The target is an IS200/IS605 family transposase from Chloroflexota.

Target sequence: MPFWRNYYHIVWATKNREPFITPTIEPRLFAYIVRKSAELGAYVYAIDGWTEHTHAVAAIPPHVAVSHWVKTIKGASSHDLNQQGLPSHFAWQRGYGVLTLGQR

Starting nanobody, numbered sequentially along the chain: QVQLAETGGGLVQPGGARTLSCAASESVSIFNEMGWYRQAPGKPRELVAEIDDEGDLTYGDSLKGRFTISRDNAANTVNLQMNNLAPEDTALYYCNANLFRGFHPDSYWGQGTQVTVSS

Here is the predicted structure of the unmutated complex.
Amino acid sequence: MPFWRNYYHIVWATKNREPFITPTIEPRLFAYIVRKSAELGAYVYAIDGWTEHTHAVAAIPPHVAVSHWVKTIKGASSHDLNQQGLPSHFAWQRGYGVLTLGQR
Amino acid sequence: QVQLAETGGGLVQPGGARTLSCAASESVSIFNEMGWYRQAPGKPRELVAEIDDEGDLTYGDSLKGRFTISRDNAANTVNLQMNNLAPEDTALYYCNANLFRGFHPDSYWGQGTQVTVSS
């Protein structure tokens, strides 16, 4: 039984750094990411960003690879936004930055 | 600083074929994704084809079946094979490469190479 969580600072960006994340869609996007993360057993302590990128501080369980969490969050969130047409061609750039944070 | 150089453009007849090549000043294997975009006069730039660091391919919606992207690690290029070219394929074709350096998402673009399809 693990007594600690793996904590990460993760950054990812919109495709070609397009300013897709407007103030109108940001609350929907962030809320969706938090909910989707919970489905993977992860906990988002903080999420913030700018028009072309997102920062998250999250605890991700040891059995979930960070790359899988990122891929799932990106795929699901872009699909959700594109289903709403906000914007009609929302896309994330491949890749992400990650820093492992200390335990405890 | 990454530099991208496109070659292979020019004049081609309808129904013809062309291969565009993009050379990079860094190994093409380091990029999270590389691809080709195009822009016709008065139109927005659009995705033609893209290959990512896992080898997954994405093609633009209107280009199904006619264009093929590939990465050649030995030549250090990303290539676009274009077949059955039509006048609507006339555009300036740009190479693009994207890479996360630490927490910094970088996007690089070439100068573009013109493909003109005319009789």

Every structure and binding effect here is computed, so however believable, none is a measurement.

Problem: The starting design is the running best. What happens when its CDR2 takes D52E and D56S?

Solution: Predicted binding is essentially unchanged, and neither edit is kept. The longer E52 preserves D52's packing and salt bridge with target R94, while position 56 makes no lasting contact either way.

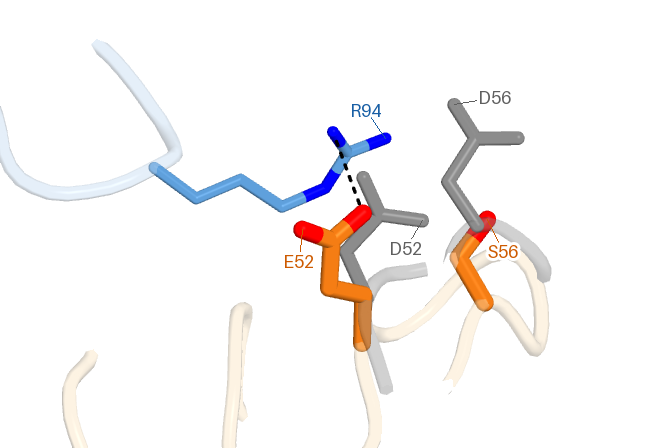
D52E and D56S are shown with target R94, with old side chains gray, new ones orange and target residues blue. These views use one predicted model apiece and draw its polar contacts as dashes; a bond that most other predictions lack is treated as absent in the text.

Problem: How does E33D, which shortens an acid in CDR1, fare?

Solution: The calculation disfavors it. E33 forms a salt bridge with target K15 and lies against target R94, whereas the variant has no reliable pose. The charge is the same, so reach probably matters.

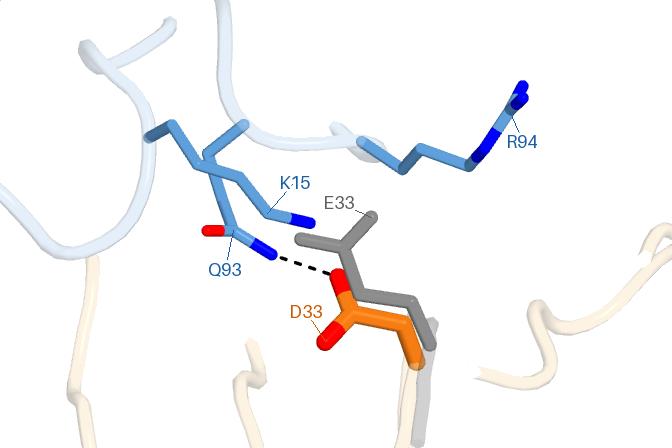
E33D is shown with target K15, Q93 and R94.

Problem: What comes of combining D52W in CDR2 with F100N and D106H in CDR3?

Solution: Predicted binding is reduced, and the model cannot place the binder confidently. D52 pairs with target R94, F100 covers target V11, W12, A13, G95 and Y96, and D106 only grazes target Q93. Losing the acid or the large nonpolar ring could each be costly.

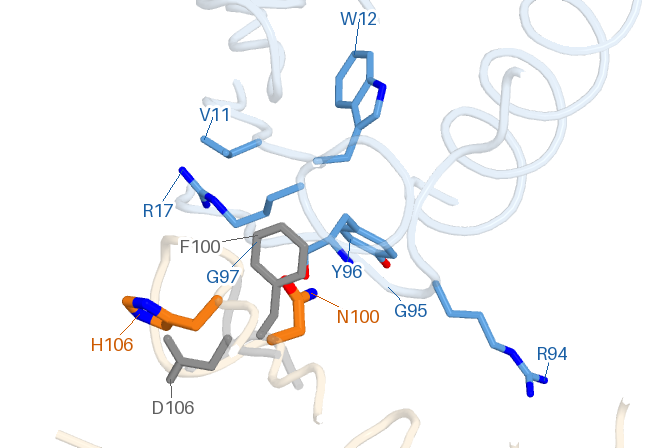
F100N and D106H appear with target V11, W12, R17 and R94 to G97.

Problem: What do E33Q and P105I do together?

Solution: The pair is far inferior by the score, with no dependable pose. Glutamine lacks the charge for E33's bridge to target K15. P105 rests on target A13 and R17 and makes a backbone hydrogen bond to R17, an arrangement its rigid ring may support.

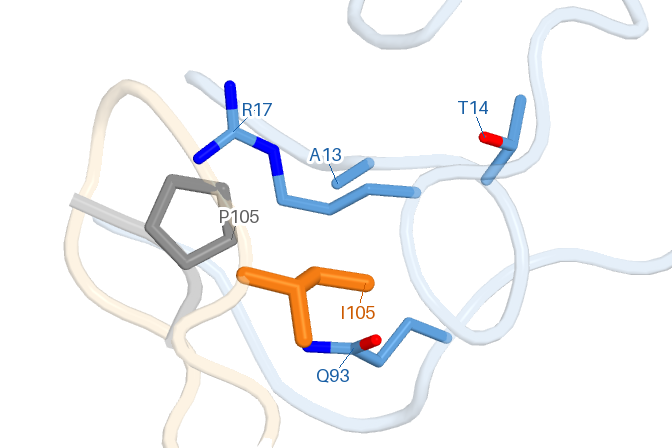
P105I, overlaid on the earlier pose, appears with target A13, T14, R17 and Q93.

Problem: What follows from F103G in CDR3?

Solution: Predicted binding is reduced, and the pose becomes uncertain. F103 lies across target H9, V11, G97, V98 and L99, a largely nonpolar strand surface. Glycine probably leaves that patch uncovered and loosens the loop.

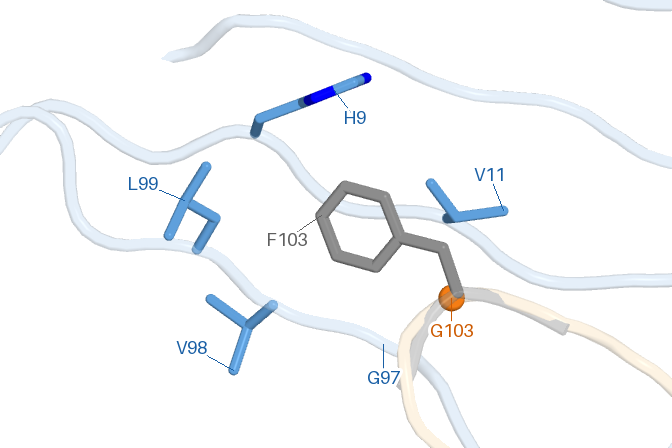
F103G is shown with target H9, V11 and G97 to L99.

Problem: Do E54D and D56E, which trade acid lengths in CDR2, make a difference?

Solution: Predicted binding is about the same, so the running best stands. D54 gains a salt bridge to target R94 that E54 lacks, and position 56 still has no stable contact. An added bridge evidently need not bring an advantage.

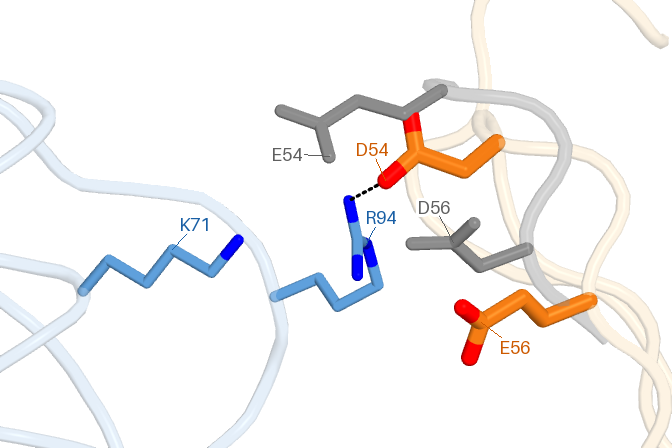
E54D and D56E appear with target K71 and R94.

Problem: How does a round with N32S, D52W and F100V turn out?

Solution: It is strongly disfavored by the calculation, and no trustworthy pose emerges. N32 sits against target R94 and G95, and D52 bridges to R94. Valine stays nonpolar but may be too short for the surface F100 covers, though no edit is isolated here.

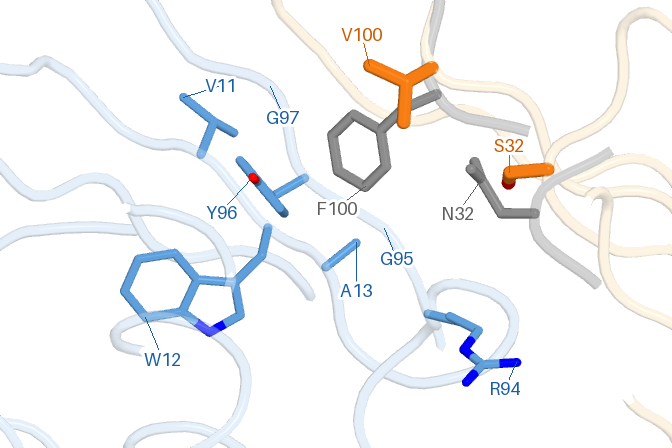
F100V and N32S appear with target V11 to A13 and R94 to G97.

Problem: What about N32D, E33P and F100N?

Solution: Predicted binding is greatly reduced, leaving the placement unresolved. An acid at 32 might suit the neighboring target R94, but proline removes the acid facing target K15, and asparagine puts a small polar group in place of F100's ring.

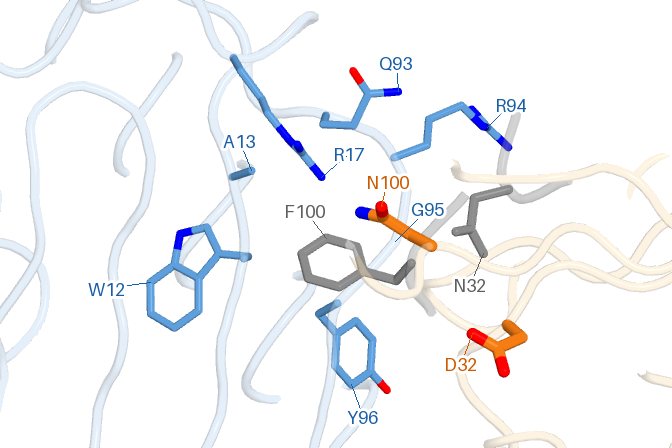
F100N and N32D appear with target W12, A13, R17 and Q93 to Y96.

Problem: What is the effect of D52N in CDR2 with L99V in CDR3?

Solution: Predicted binding is improved, and this becomes the running best. N52 stays against target R94 without the salt bridge, and binder D53 now leans on that arginine. V99, like L99, only brushes target Q93. Binder F100 gains target G97 and binder S107 gains target N16, but both also do so in the neutral rounds. Less crowding of negative charge in CDR2 may help, although the contacts do not settle the cause.

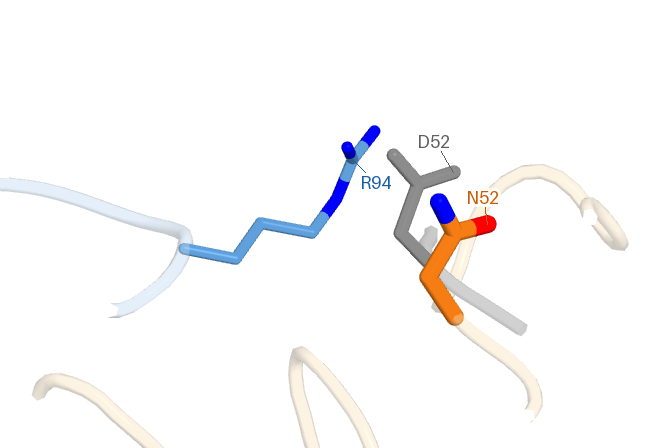
D52N is shown with target R94.

Problem: How does this running best respond to E33K, V99I and F103L?

Solution: The variant is far inferior by the score and lacks a credible pose. Lysine replaces E33's attraction to target K15 with likely repulsion, making it the chief suspect. The other edits stay nonpolar, at the interface's edge and on the patch around target V11, respectively.

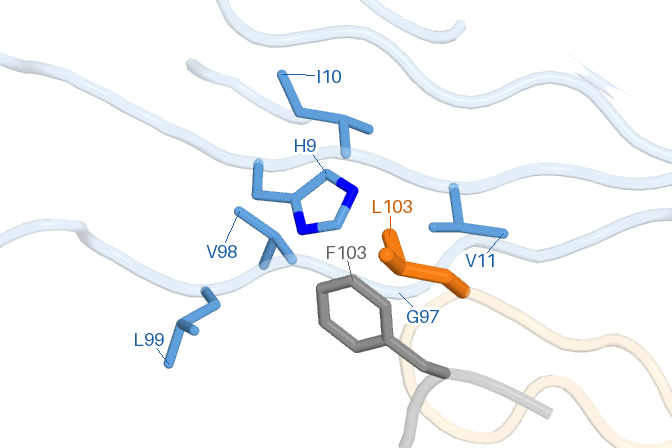
F103L, overlaid on the earlier pose, appears with target H9 to V11 and G97 to L99.

Problem: Where do D53P in CDR2 and S107Y in CDR3 lead?

Solution: Predicted binding is sharply reduced, with no settled pose. Proline removes the salt bridge D53 now makes with target R94 and constrains the backbone. Tyrosine may also be too bulky where the small S107 meets target N16.

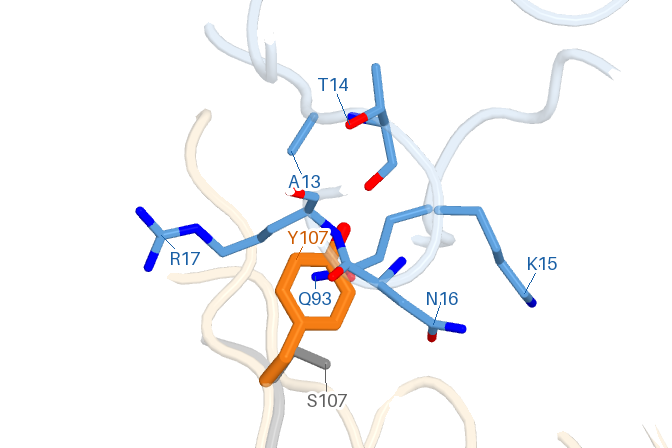
S107Y, overlaid on the earlier pose, appears with target A13 to R17 and Q93.

Problem: What happens when CDR3 takes N96G, F100S and S107N?

Solution: The calculation heavily disfavors the set and cannot position it reliably. Binder N96 skims target N16, and S107 rests against it. Serine cannot match F100's broad contact around target W12 and Y96, which is a plausible but unisolated cause.

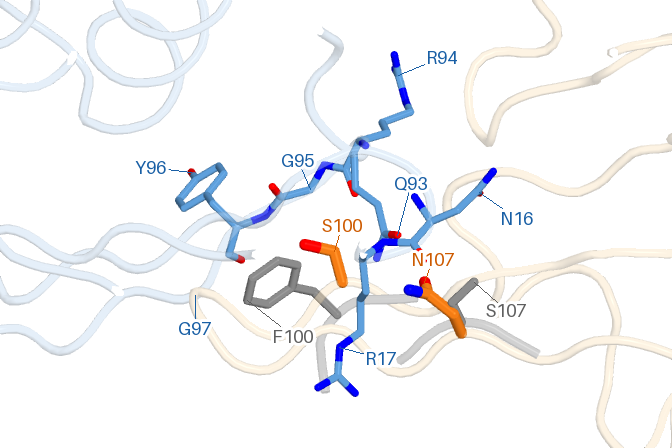
F100S and S107N, overlaid on the earlier pose, appear with target N16, R17 and Q93 to G97.

Problem: How do N32D, F100N and P105I fare in combination?

Solution: They are far inferior by the score, and the pose is doubtful. The binder's contacts with target R94, W12 and R17 are all altered at once. Each edit has appeared in another disfavored set, but never alone.

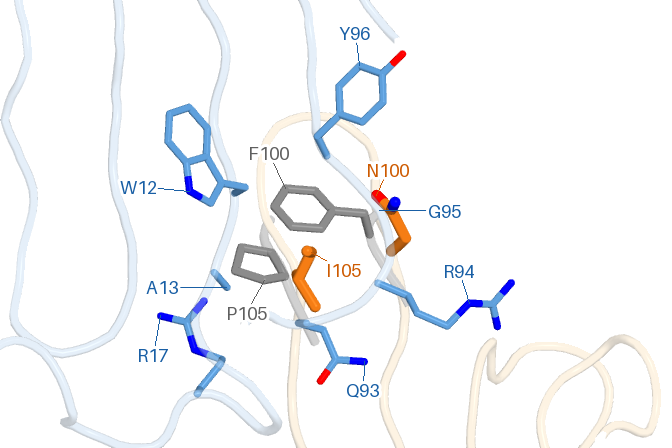
F100N and P105I appear with target W12, A13, R17 and Q93 to Y96.

Problem: What results from E54D, F100M and F103L?

Solution: The calculation favors them, and all three enter the running best. D54 keeps the bridge to target R94 that E54 makes in this background. M100 touches target W12, Y96 and G97, giving up V11, A13 and G95. L103 retains target V11, G97 and V98 but leaves H9 and L99. Sizable nonpolar side chains apparently suffice without rings, though the slimmer contacts do not explain the gain.

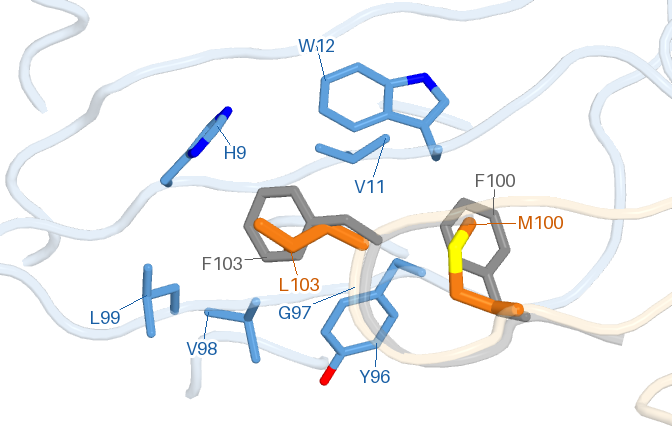
F100M and F103L appear with target H9, V11, W12 and Y96 to L99.

Problem: What do E50D and D53Q in CDR2 do alongside N98H in CDR3?

Solution: Predicted binding is much reduced, and no convincing pose remains. The edits shorten the acid bridging to target K15, neutralize one bridging to target R94, and replace the amide that hydrogen-bonds to target N16. Any of these could be responsible.

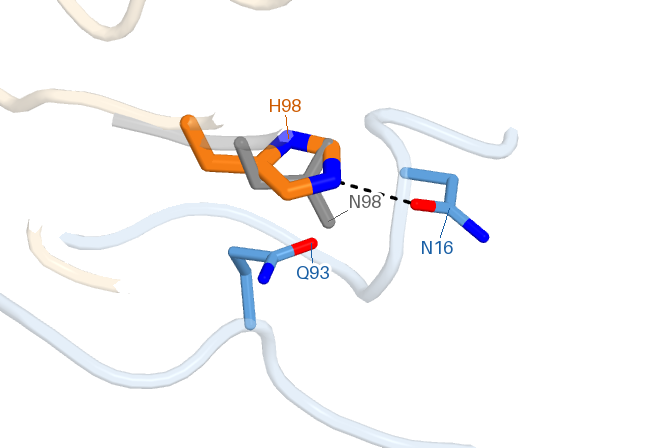
N98H is shown with target N16 and Q93.

Problem: How does N98Q, a longer amide, compare with the running best?

Solution: It is inferior by the score. Like N98, Q98 touches target Q93, but it presses on target N16 and bonds to its backbone. Binder N96 and S107 gain hydrogen bonds to N16, while binder D53 loses its packing on target R94. The extra length may shift the fit, at a cost those bonds do not repay.

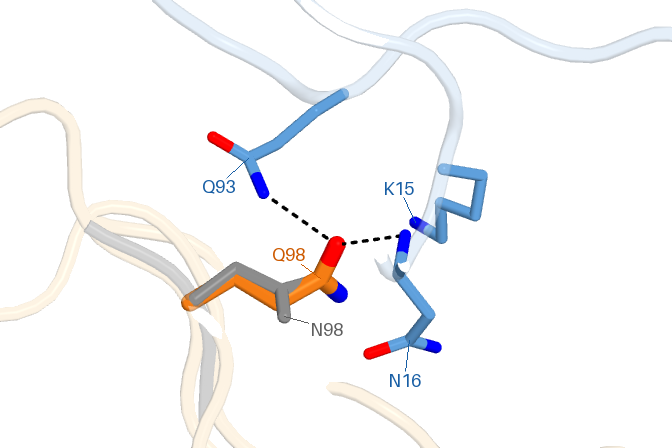
N98Q is shown with target K15, N16 and Q93.

Problem: What does D106F in CDR3 bring?

Solution: Predicted binding is improved, and the edit is kept. D106 hardly reaches target R17 and Q93, whereas F106 makes a backbone hydrogen bond to Q93, and binder L103 regains target L99. Since the new bond involves backbone, the ring may help indirectly by settling the loop.

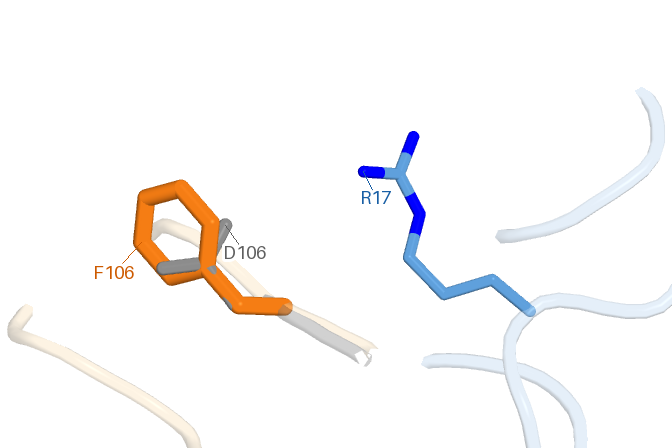
D106F is shown with target R17.

The overall best carries D52N, E54D, L99V, F100M, F103L and D106F. It is far superior to the start by the score, and its interface is predicted with confidence.

Final sequence: QVQLAETGGGLVQPGGARTLSCAASESVSIFNEMGWYRQAPGKPRELVAEINDDGDLTYGDSLKGRFTISRDNAANTVNLQMNNLAPEDTALYYCNANVMRGLHPFSYWGQGTQVTVSS

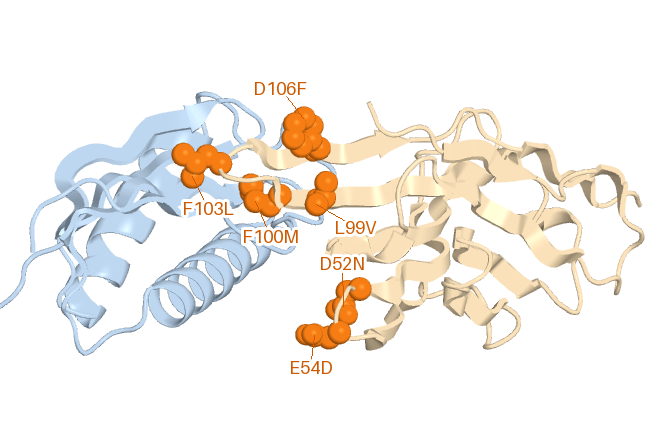
The final complex shows the target in pale blue, the binder in pale orange and the changed side chains as orange spheres.

The predictions favor a binder that meets target K15 with glutamates at 33 and 50, and target R94 with acids at 53 and 54 beside a neutral N52. On the target strands around V11, W12 and G97 to L99, they favor substantial nonpolar side chains at binder positions 100 and 103, where methionine and leucine serve. Around target N16, R17 and Q93, the preferred design keeps Y37, N98, P105, S107 and W109, and adds F106.

The clearest things to avoid, each disfavored on its own, are shortening E33, lengthening N98 and stripping the side chain from position 103. Small or polar residues at 100, tryptophan at 52, isoleucine at 105 and loss of the acid at 33 or 53 also look unfavorable, though that evidence comes only from combined edits.